# Tuning a nanobody against a BrnT family toxin

The target is a BrnT family toxin from the Terrabacteria group: MEFDWDDANTEHIARHAVHPEEAEEAVTDPDRVGAPAYHAQNGERRQAITGQTEDGRLLTVILTRRDDLLRVITARDASESERRAYRR

The starting binder is a nanobody (VHH): QVQLVEYGGGSVQAGGYLRLSCVASGSNFSLLNMGWYRQAPGKERELVASISSGGYTYYADSVKGRFTISRDNAKNTVYLQMNSLKPEDTAVYYCAANGLDDIDNLYWGQGTQVTVSS

This is the structural model for those sequences.
Amino acid sequence: MEFDWDDANTEHIARHAVHPEEAEEAVTDPDRVGAPAYHAQNGERRQAITGQTEDGRLLTVILTRRDDLLRVITARDASESERRAYRR
Amino acid sequence: QVQLVEYGGGSVQAGGYLRLSCVASGSNFSLLNMGWYRQAPGKERELVASISSGGYTYYADSVKGRFTISRDNAKNTVYLQMNSLKPEDTAVYYCAANGLDDIDNLYWGQGTQVTVSS
Repeated sequence: MEFDWDDANTEHIARHAVHPEEAEEAVTDPDRVGAPAYHAQNGERRQAITGQTEDGRLLTVILTRRDDLLRVITARDASESERRAYRR
Repeated sequence: QVQLVEYGGGSVQAGGYLRLSCVASGSNFSLLNMGWYRQAPGKERELVASISSGGYTYYADSVKGRFTISRDNAKNTVYLQMNSLKPEDTAVYYCAANGLDDIDNLYWGQGTQVTVSS
């Protein structure tokens, strides 16, 4: 699984104190939960994944697929409802 | 609607220290992700440090080990402790905030000048 990182998305998730490594860990968490795919205003297909980092931080990561790479659109701490969904 | 006011800017000699504070009003502070940005003359504004509502932190490589971000939710305040200051830290420092689900909507303070002379 390969990710598409550049300065733009790396700096965007830094607003939420999230490092690229943490976002990747959450996305690859075997116990991750996902929401159905949806379309952004520009028509881009996006998916939300809630997963746990190696240090136990729960993140929600918004992704899109570009070619054969996963691009993180944003990543932030999971909301209370997203945490409940993860713990089911 | 969040209003942010920065305090603590000023002039110091290289090797000195300053502590910036940013007081937030108009929203539930404990739910905000807070950050400090800076902009030097002729340069683009850059993120210096951020702290999530859950207390996780991020630091730009240029300030790691010298700057510390912290928050006090009882006082609706985020701090930036700046140690071992260098002339290249000279900039206007801006406080910024956004919520967990409001990723495109940053609120900005007016900025406070930090000047580090050699």

The site spans a helical stretch of the target (H12, A14, R15, H16), the following loop (A17, V18, H19) and strand residues R57, T74, R76 and D77. The nanobody meets it with all three CDR loops and a little framework. Numbering runs sequentially along each chain, not by an antibody scheme.

Every structure and verdict on binding here comes from prediction, not measurement. Each mutant carries one or more swaps in the binder and is compared with the template, the best design so far.

## CDR2 and the target's R57

Once Y56A is made, the binder is predicted to grip more loosely than the template. This CDR2 tyrosine packs against the target's R57, and an aromatic face is a natural partner for arginine. The alanine mutant has no reliable modelled pose, so the cost of losing the ring is an inference. Y56 stays.

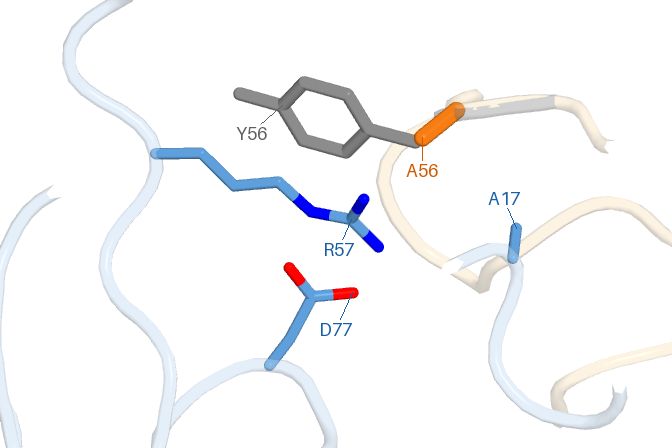
Y56A near the target's A17, R57 and D77, with the old side chain gray, the new one orange and target residues blue. Dashes in these pictures mark polar contacts in a single prediction; some don't hold up in repeat predictions, and the text doesn't count them.

## CDR3 and CDR1 at the target's helix

Honestly, N98F looks like an improvement in the model. The CDR3 asparagine only grazes the target's R15 and H16, whereas phenylalanine packs on R15, while the binder's L106 stops doing so. A broad nonpolar ring plausibly covers the long arginine side chain better. This mutant becomes the template.

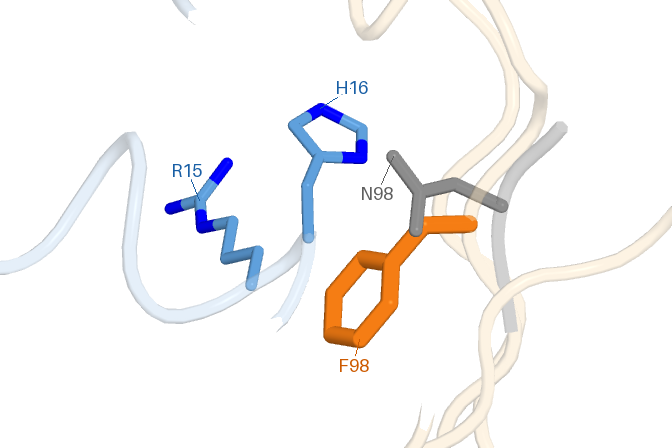
N98F beside the target's R15 and H16.

F98Q probably impairs binding, and by a wide predicted margin. Glutamine replaces the ring lying on the target's R15 with a flexible polar chain. The model cannot place this mutant with confidence, so there are no new contacts to interpret.

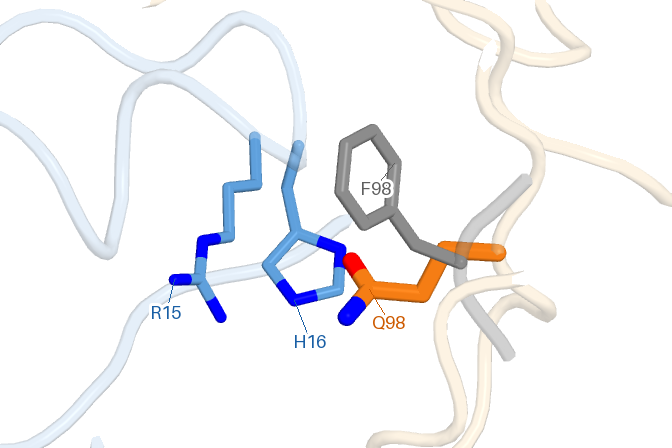
F98Q beside the target's R15 and H16.

Following F98E, the complex shows weaker predicted binding. An acid might seem a good match for the target's R15, but this glutamate hardly reaches R15 or H16. The binder's N33 also loses its hydrogen bond to H16. Packing seems to serve better than charge here, and F98 stays.

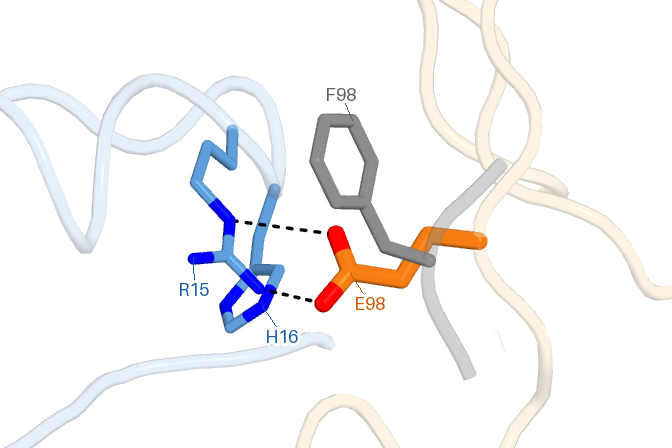
F98E beside the target's R15 and H16.

N33D yields a binder expected to grip more firmly than the template. In CDR1, aspartate keeps the hydrogen bond to the target's H16 and now packs against it too. The binder's S50 gains a hydrogen bond to the backbone of target A17, and its G54 backbone gains one to target D77. A carboxylate is a good acceptor for histidine, which may outweigh the like charge of nearby D77. D33 joins the template.

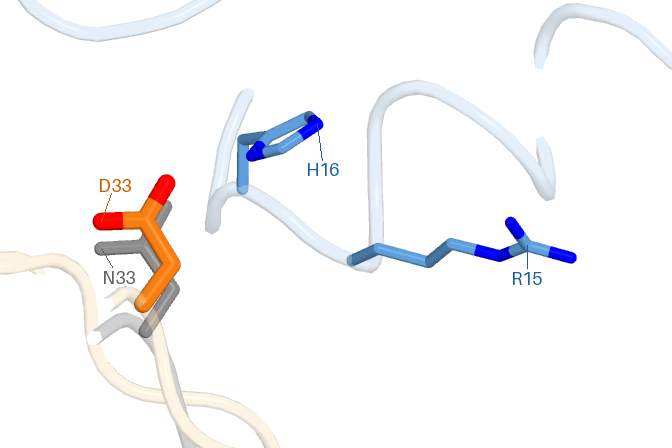
N33D beside the target's R15 and H16.

F98I/L100M is worth a look: it leaves predicted binding about where it was. Isoleucine packs on the target's H16 instead of R15, and the binder's Y37 loses a hydrogen bond to R15. Methionine keeps leucine's packing on target R76, adding a backbone hydrogen bond to it and contact with S79. Gains and losses may cancel, and neither swap is kept.

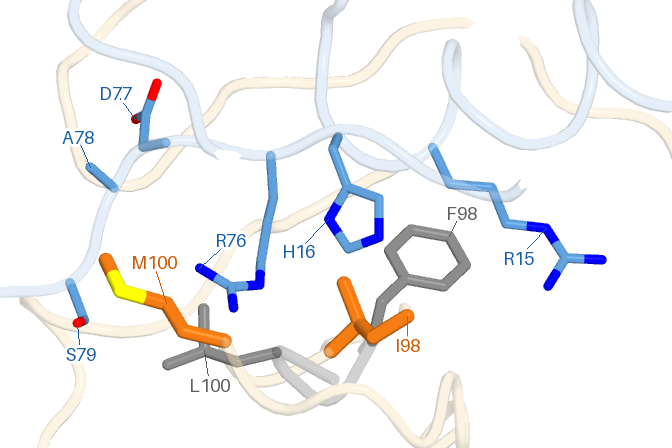
F98I/L100M among the target's R15, H16 and R76 to S79.

## CDR2 and the target's D77

Once S50A/S52D/G54R is made, the binder is predicted to hold on far more loosely. Alanine still packs on the target's R15 but cannot make serine's hydrogen bonds to the backbone of A14 and A17. Aspartate gains a salt bridge with target R57, yet puts a negative charge beside D77, where serine made a hydrogen bond. Arginine replaces glycine's backbone bond to D77 with salt bridges to target D77 and E80, but sits close to the like-charged R83.

No single swap can be blamed, though the new salt bridges apparently fail to repay the lost hydrogen bonds and added repulsion. The template is unchanged.

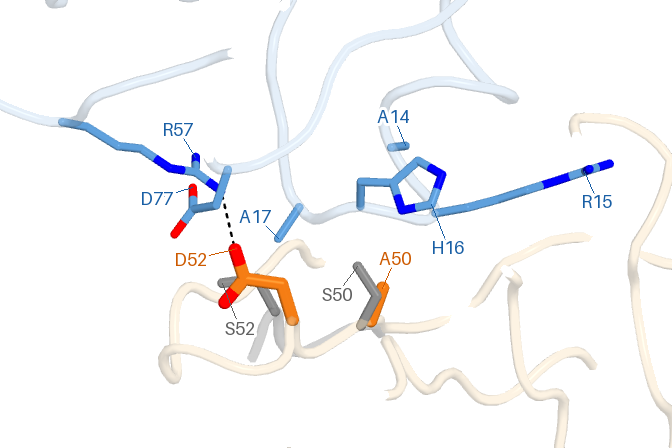
S50A and S52D near the target's A14 to A17, R57 and D77.

## CDR3 between helix and strand

Honestly, F98W/G99H/L100F looks like a long step backward in the prediction. Tryptophan still packs on the target's R15, but histidine finds no stable partner where glycine brushed H16. Phenylalanine packs on target S79 instead of R76, and the binder's I103 picks up contact with T74. Three larger side chains in a row may reshape the loop unfavorably, and none is kept.

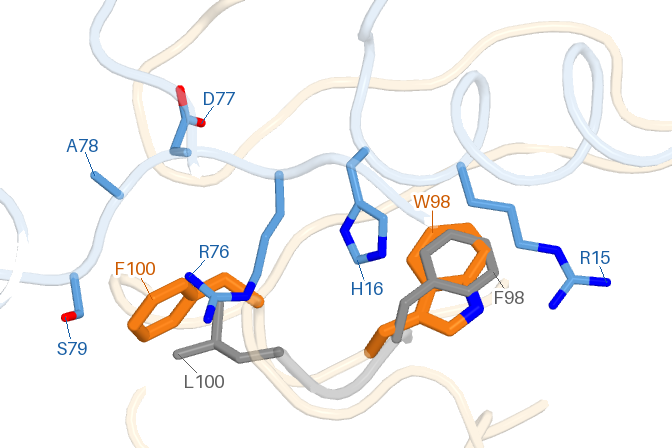
F98W and L100F among the target's R15, H16 and R76 to S79.

## CDR2 at the target's loop, CDR3 at its strand

Y58R/L100F probably impairs binding severely, according to the model. In CDR2, arginine preserves tyrosine's packing on the target's A14, A17 and H19 and adds a hydrogen bond to the V18 backbone. Phenylalanine packs on target R76 and S79. Elsewhere, the binder's Y37 loses its hydrogen bond to R15, and its S50 loses both packing on R15 and the bond to A17. These indirect losses may explain the drop, but either swap could be responsible. Both are discarded.

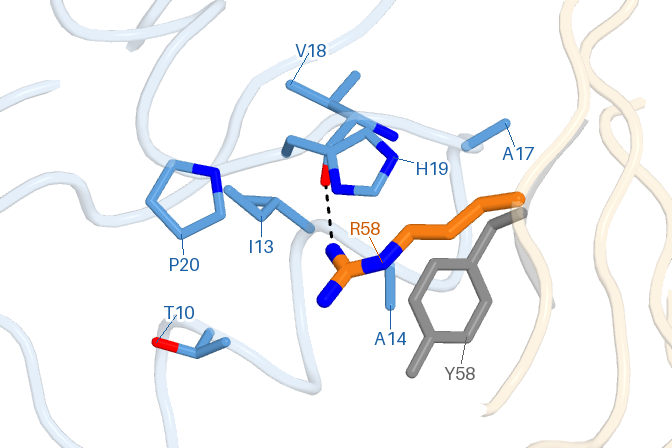
Y58R near the target's T10, I13, A14 and A17 to P20.

Following Y58S, the complex shows much weaker predicted binding, and its pose becomes uncertain. Serine keeps a hydroxyl but lacks the ring that spans the target's A14, A17 and H19. This single swap suggests that the patch needs a broad surface laid across it. Y58 stays.

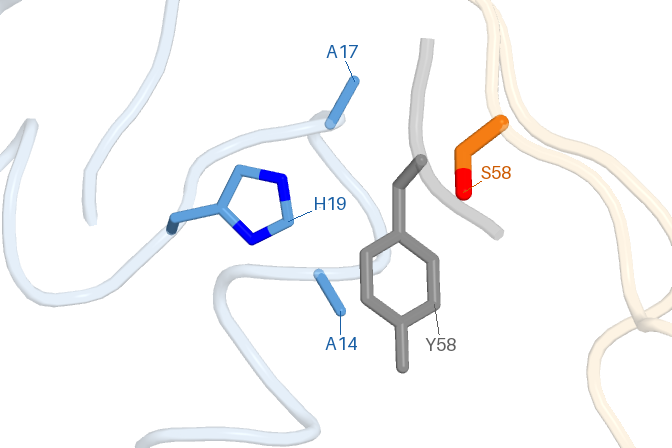
Y58S beside the target's A14, A17 and H19.

D101S yields a binder expected to grip about as firmly as the template. Both aspartate and serine at this CDR3 position only skim the target's R76. An opposite charge that hardly engages seems to contribute little, and the swap is not adopted.

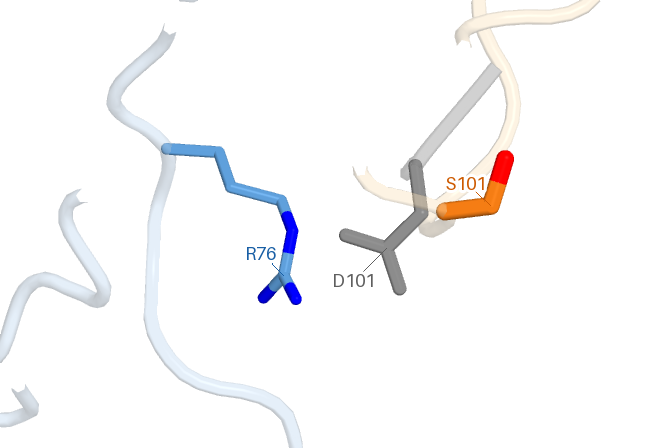
D101S near the target's R76.

S53T/L100P is worth examining, because it improves predicted binding. The contacts do not explain why. In CDR2, threonine is as marginal to the target's D77 as serine, while proline makes less contact with target R76 than leucine. Proline may stiffen CDR3 in a useful shape, but its effect cannot be separated from threonine's. Both enter the template.

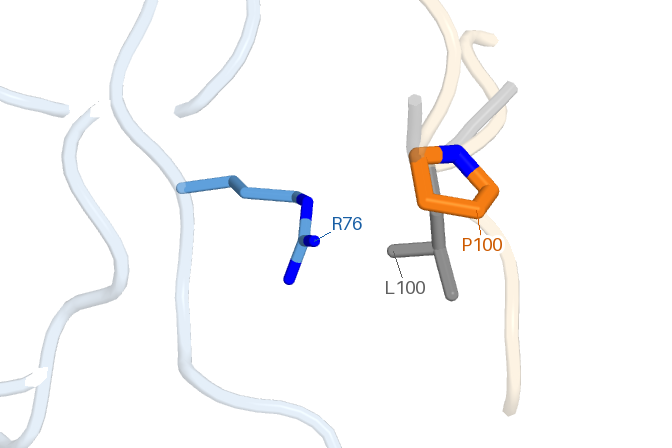
L100P near the target's R76.

Once T57V/Y58V is made, the binder is predicted to grip less tightly. The binder's position 57 is peripheral with either side chain. Valine at 58 packs on the target's A17 and H19 but no longer on A14, and the binder's Y37 and S50 lose their contacts with target R15. Incomplete coverage of the patch would fit the serine result, although two swaps are involved. The template stands.

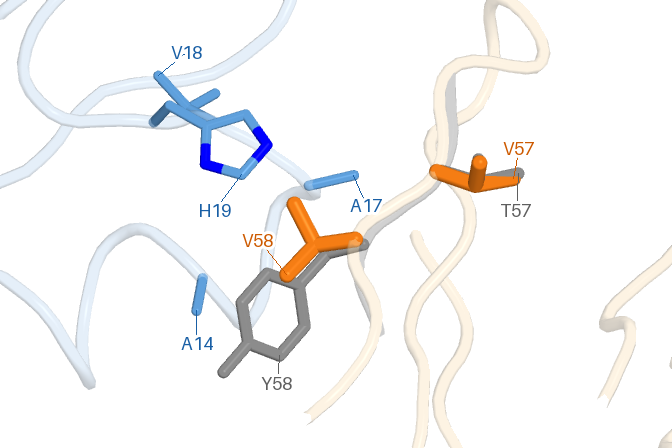
T57V/Y58V beside the target's A14 and A17 to H19.

## CDR3 and CDR1 around the target's histidines and arginines

Honestly, G99D/I103D/L106E looks like a gain in the model. Aspartate 99, like glycine, only brushes the target's H16. Aspartate 103 replaces an isoleucine with no lasting contact, hydrogen-bonds to target H12, H16 and T74, and packs on H12. Glutamate 106 turns leucine's glancing contact with target R15 into a salt bridge, while the binder's Y37 and S50 let go of R15.

Acids suit this cluster of hydrogen-bond donors and positive charge, so D103 and E106 are the likelier contributors, though neither is tested alone. All three swaps are carried forward.

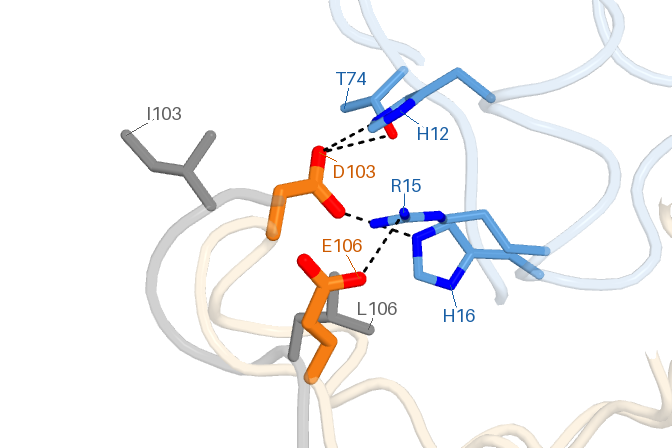
I103D and L106E among the target's H12, R15, H16 and T74.

F98E/D101F probably weakens binding, the model suggests. This time glutamate does form a salt bridge with the target's R15 and packs on H16, while phenylalanine 101 packs on R76 and S79. However, the ring on R15 is gone. The binder's P100, which in this template has a backbone hydrogen bond to target R76, loses it, and D103 loses its bond to T74. The new contacts seem to come at the expense of better ones, and the mutant is set aside.

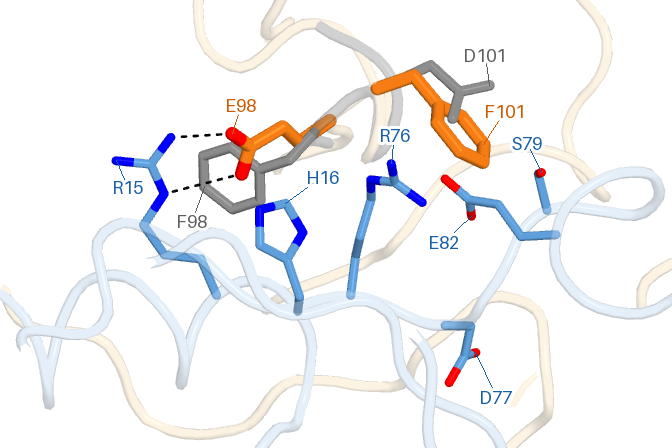
F98E/D101F among the target's R15, H16, R76, D77, S79 and E82.

Following D33P/P100L, the complex shows far weaker predicted binding. Proline 33 packs on the target's H16 but cannot keep aspartate's hydrogen bond. Leucine 100 packs on H16 and R76 without the backbone bond to R76. The binder's T53 gains a hydrogen bond to target D77, but its D103 loses those to H12, H16 and T74. Dismantling this polar network is the likely cost, whichever swap causes it. The template is retained.

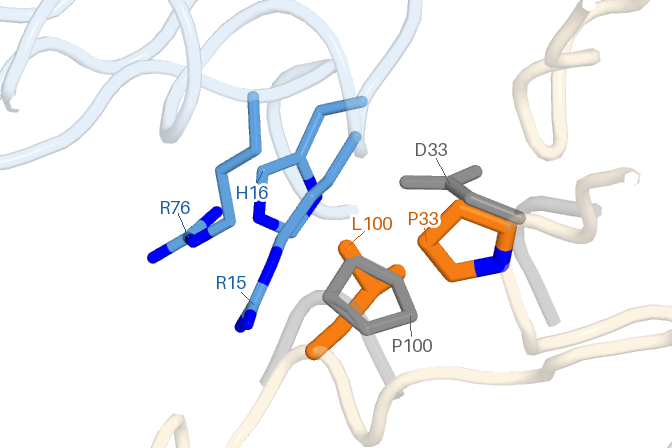
D33P/P100L among the target's R15, H16 and R76.

## What this target wants

The best design carries N33D/S53T/N98F/G99D/L100P/I103D/L106E. Its interface is modelled with confidence, and it is predicted to bind far better than the starting nanobody.

Its sequence is: QVQLVEYGGGSVQAGGYLRLSCVASGSNFSLLDMGWYRQAPGKERELVASISTGGYTYYADSVKGRFTISRDNAKNTVYLQMNSLKPEDTAVYYCAAFDPDDDDNEYWGQGTQVTVSS

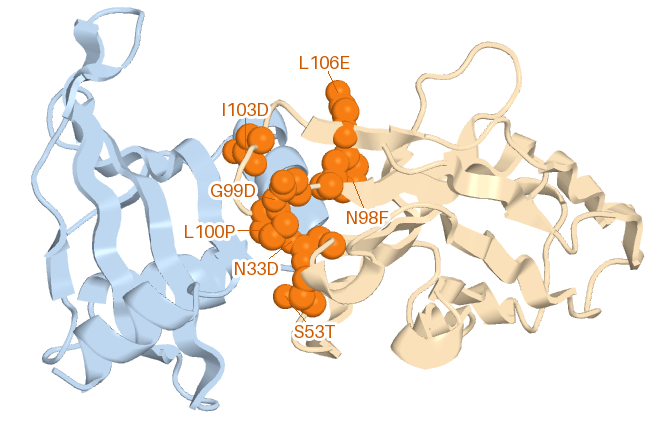
The final complex, with the target pale blue, the binder pale orange and the side chains that differ from the start as orange spheres.

The predictions favor aromatic rings at three binder positions: Y56 on the target's R57, Y58 across A14, A17 and H19, and F98 on R15. Around them, they favor acids that reach a partner, with D33 at the target's H16, D103 at H12, H16 and T74, and E106 at R15.

In CDR2, they favor keeping the small residues that hydrogen-bond to the target: S50 to the A14 backbone, and S52 and G54 to D77. Proline at binder position 100 sits well against target R76, although its benefit is never isolated.

The predictions argue against shrinking the binder's Y56 or Y58, putting a polar side chain at 98, or crowding positions 98 to 100 with bulky rings. They also caution against buying a salt bridge at the price of existing packing or hydrogen bonds.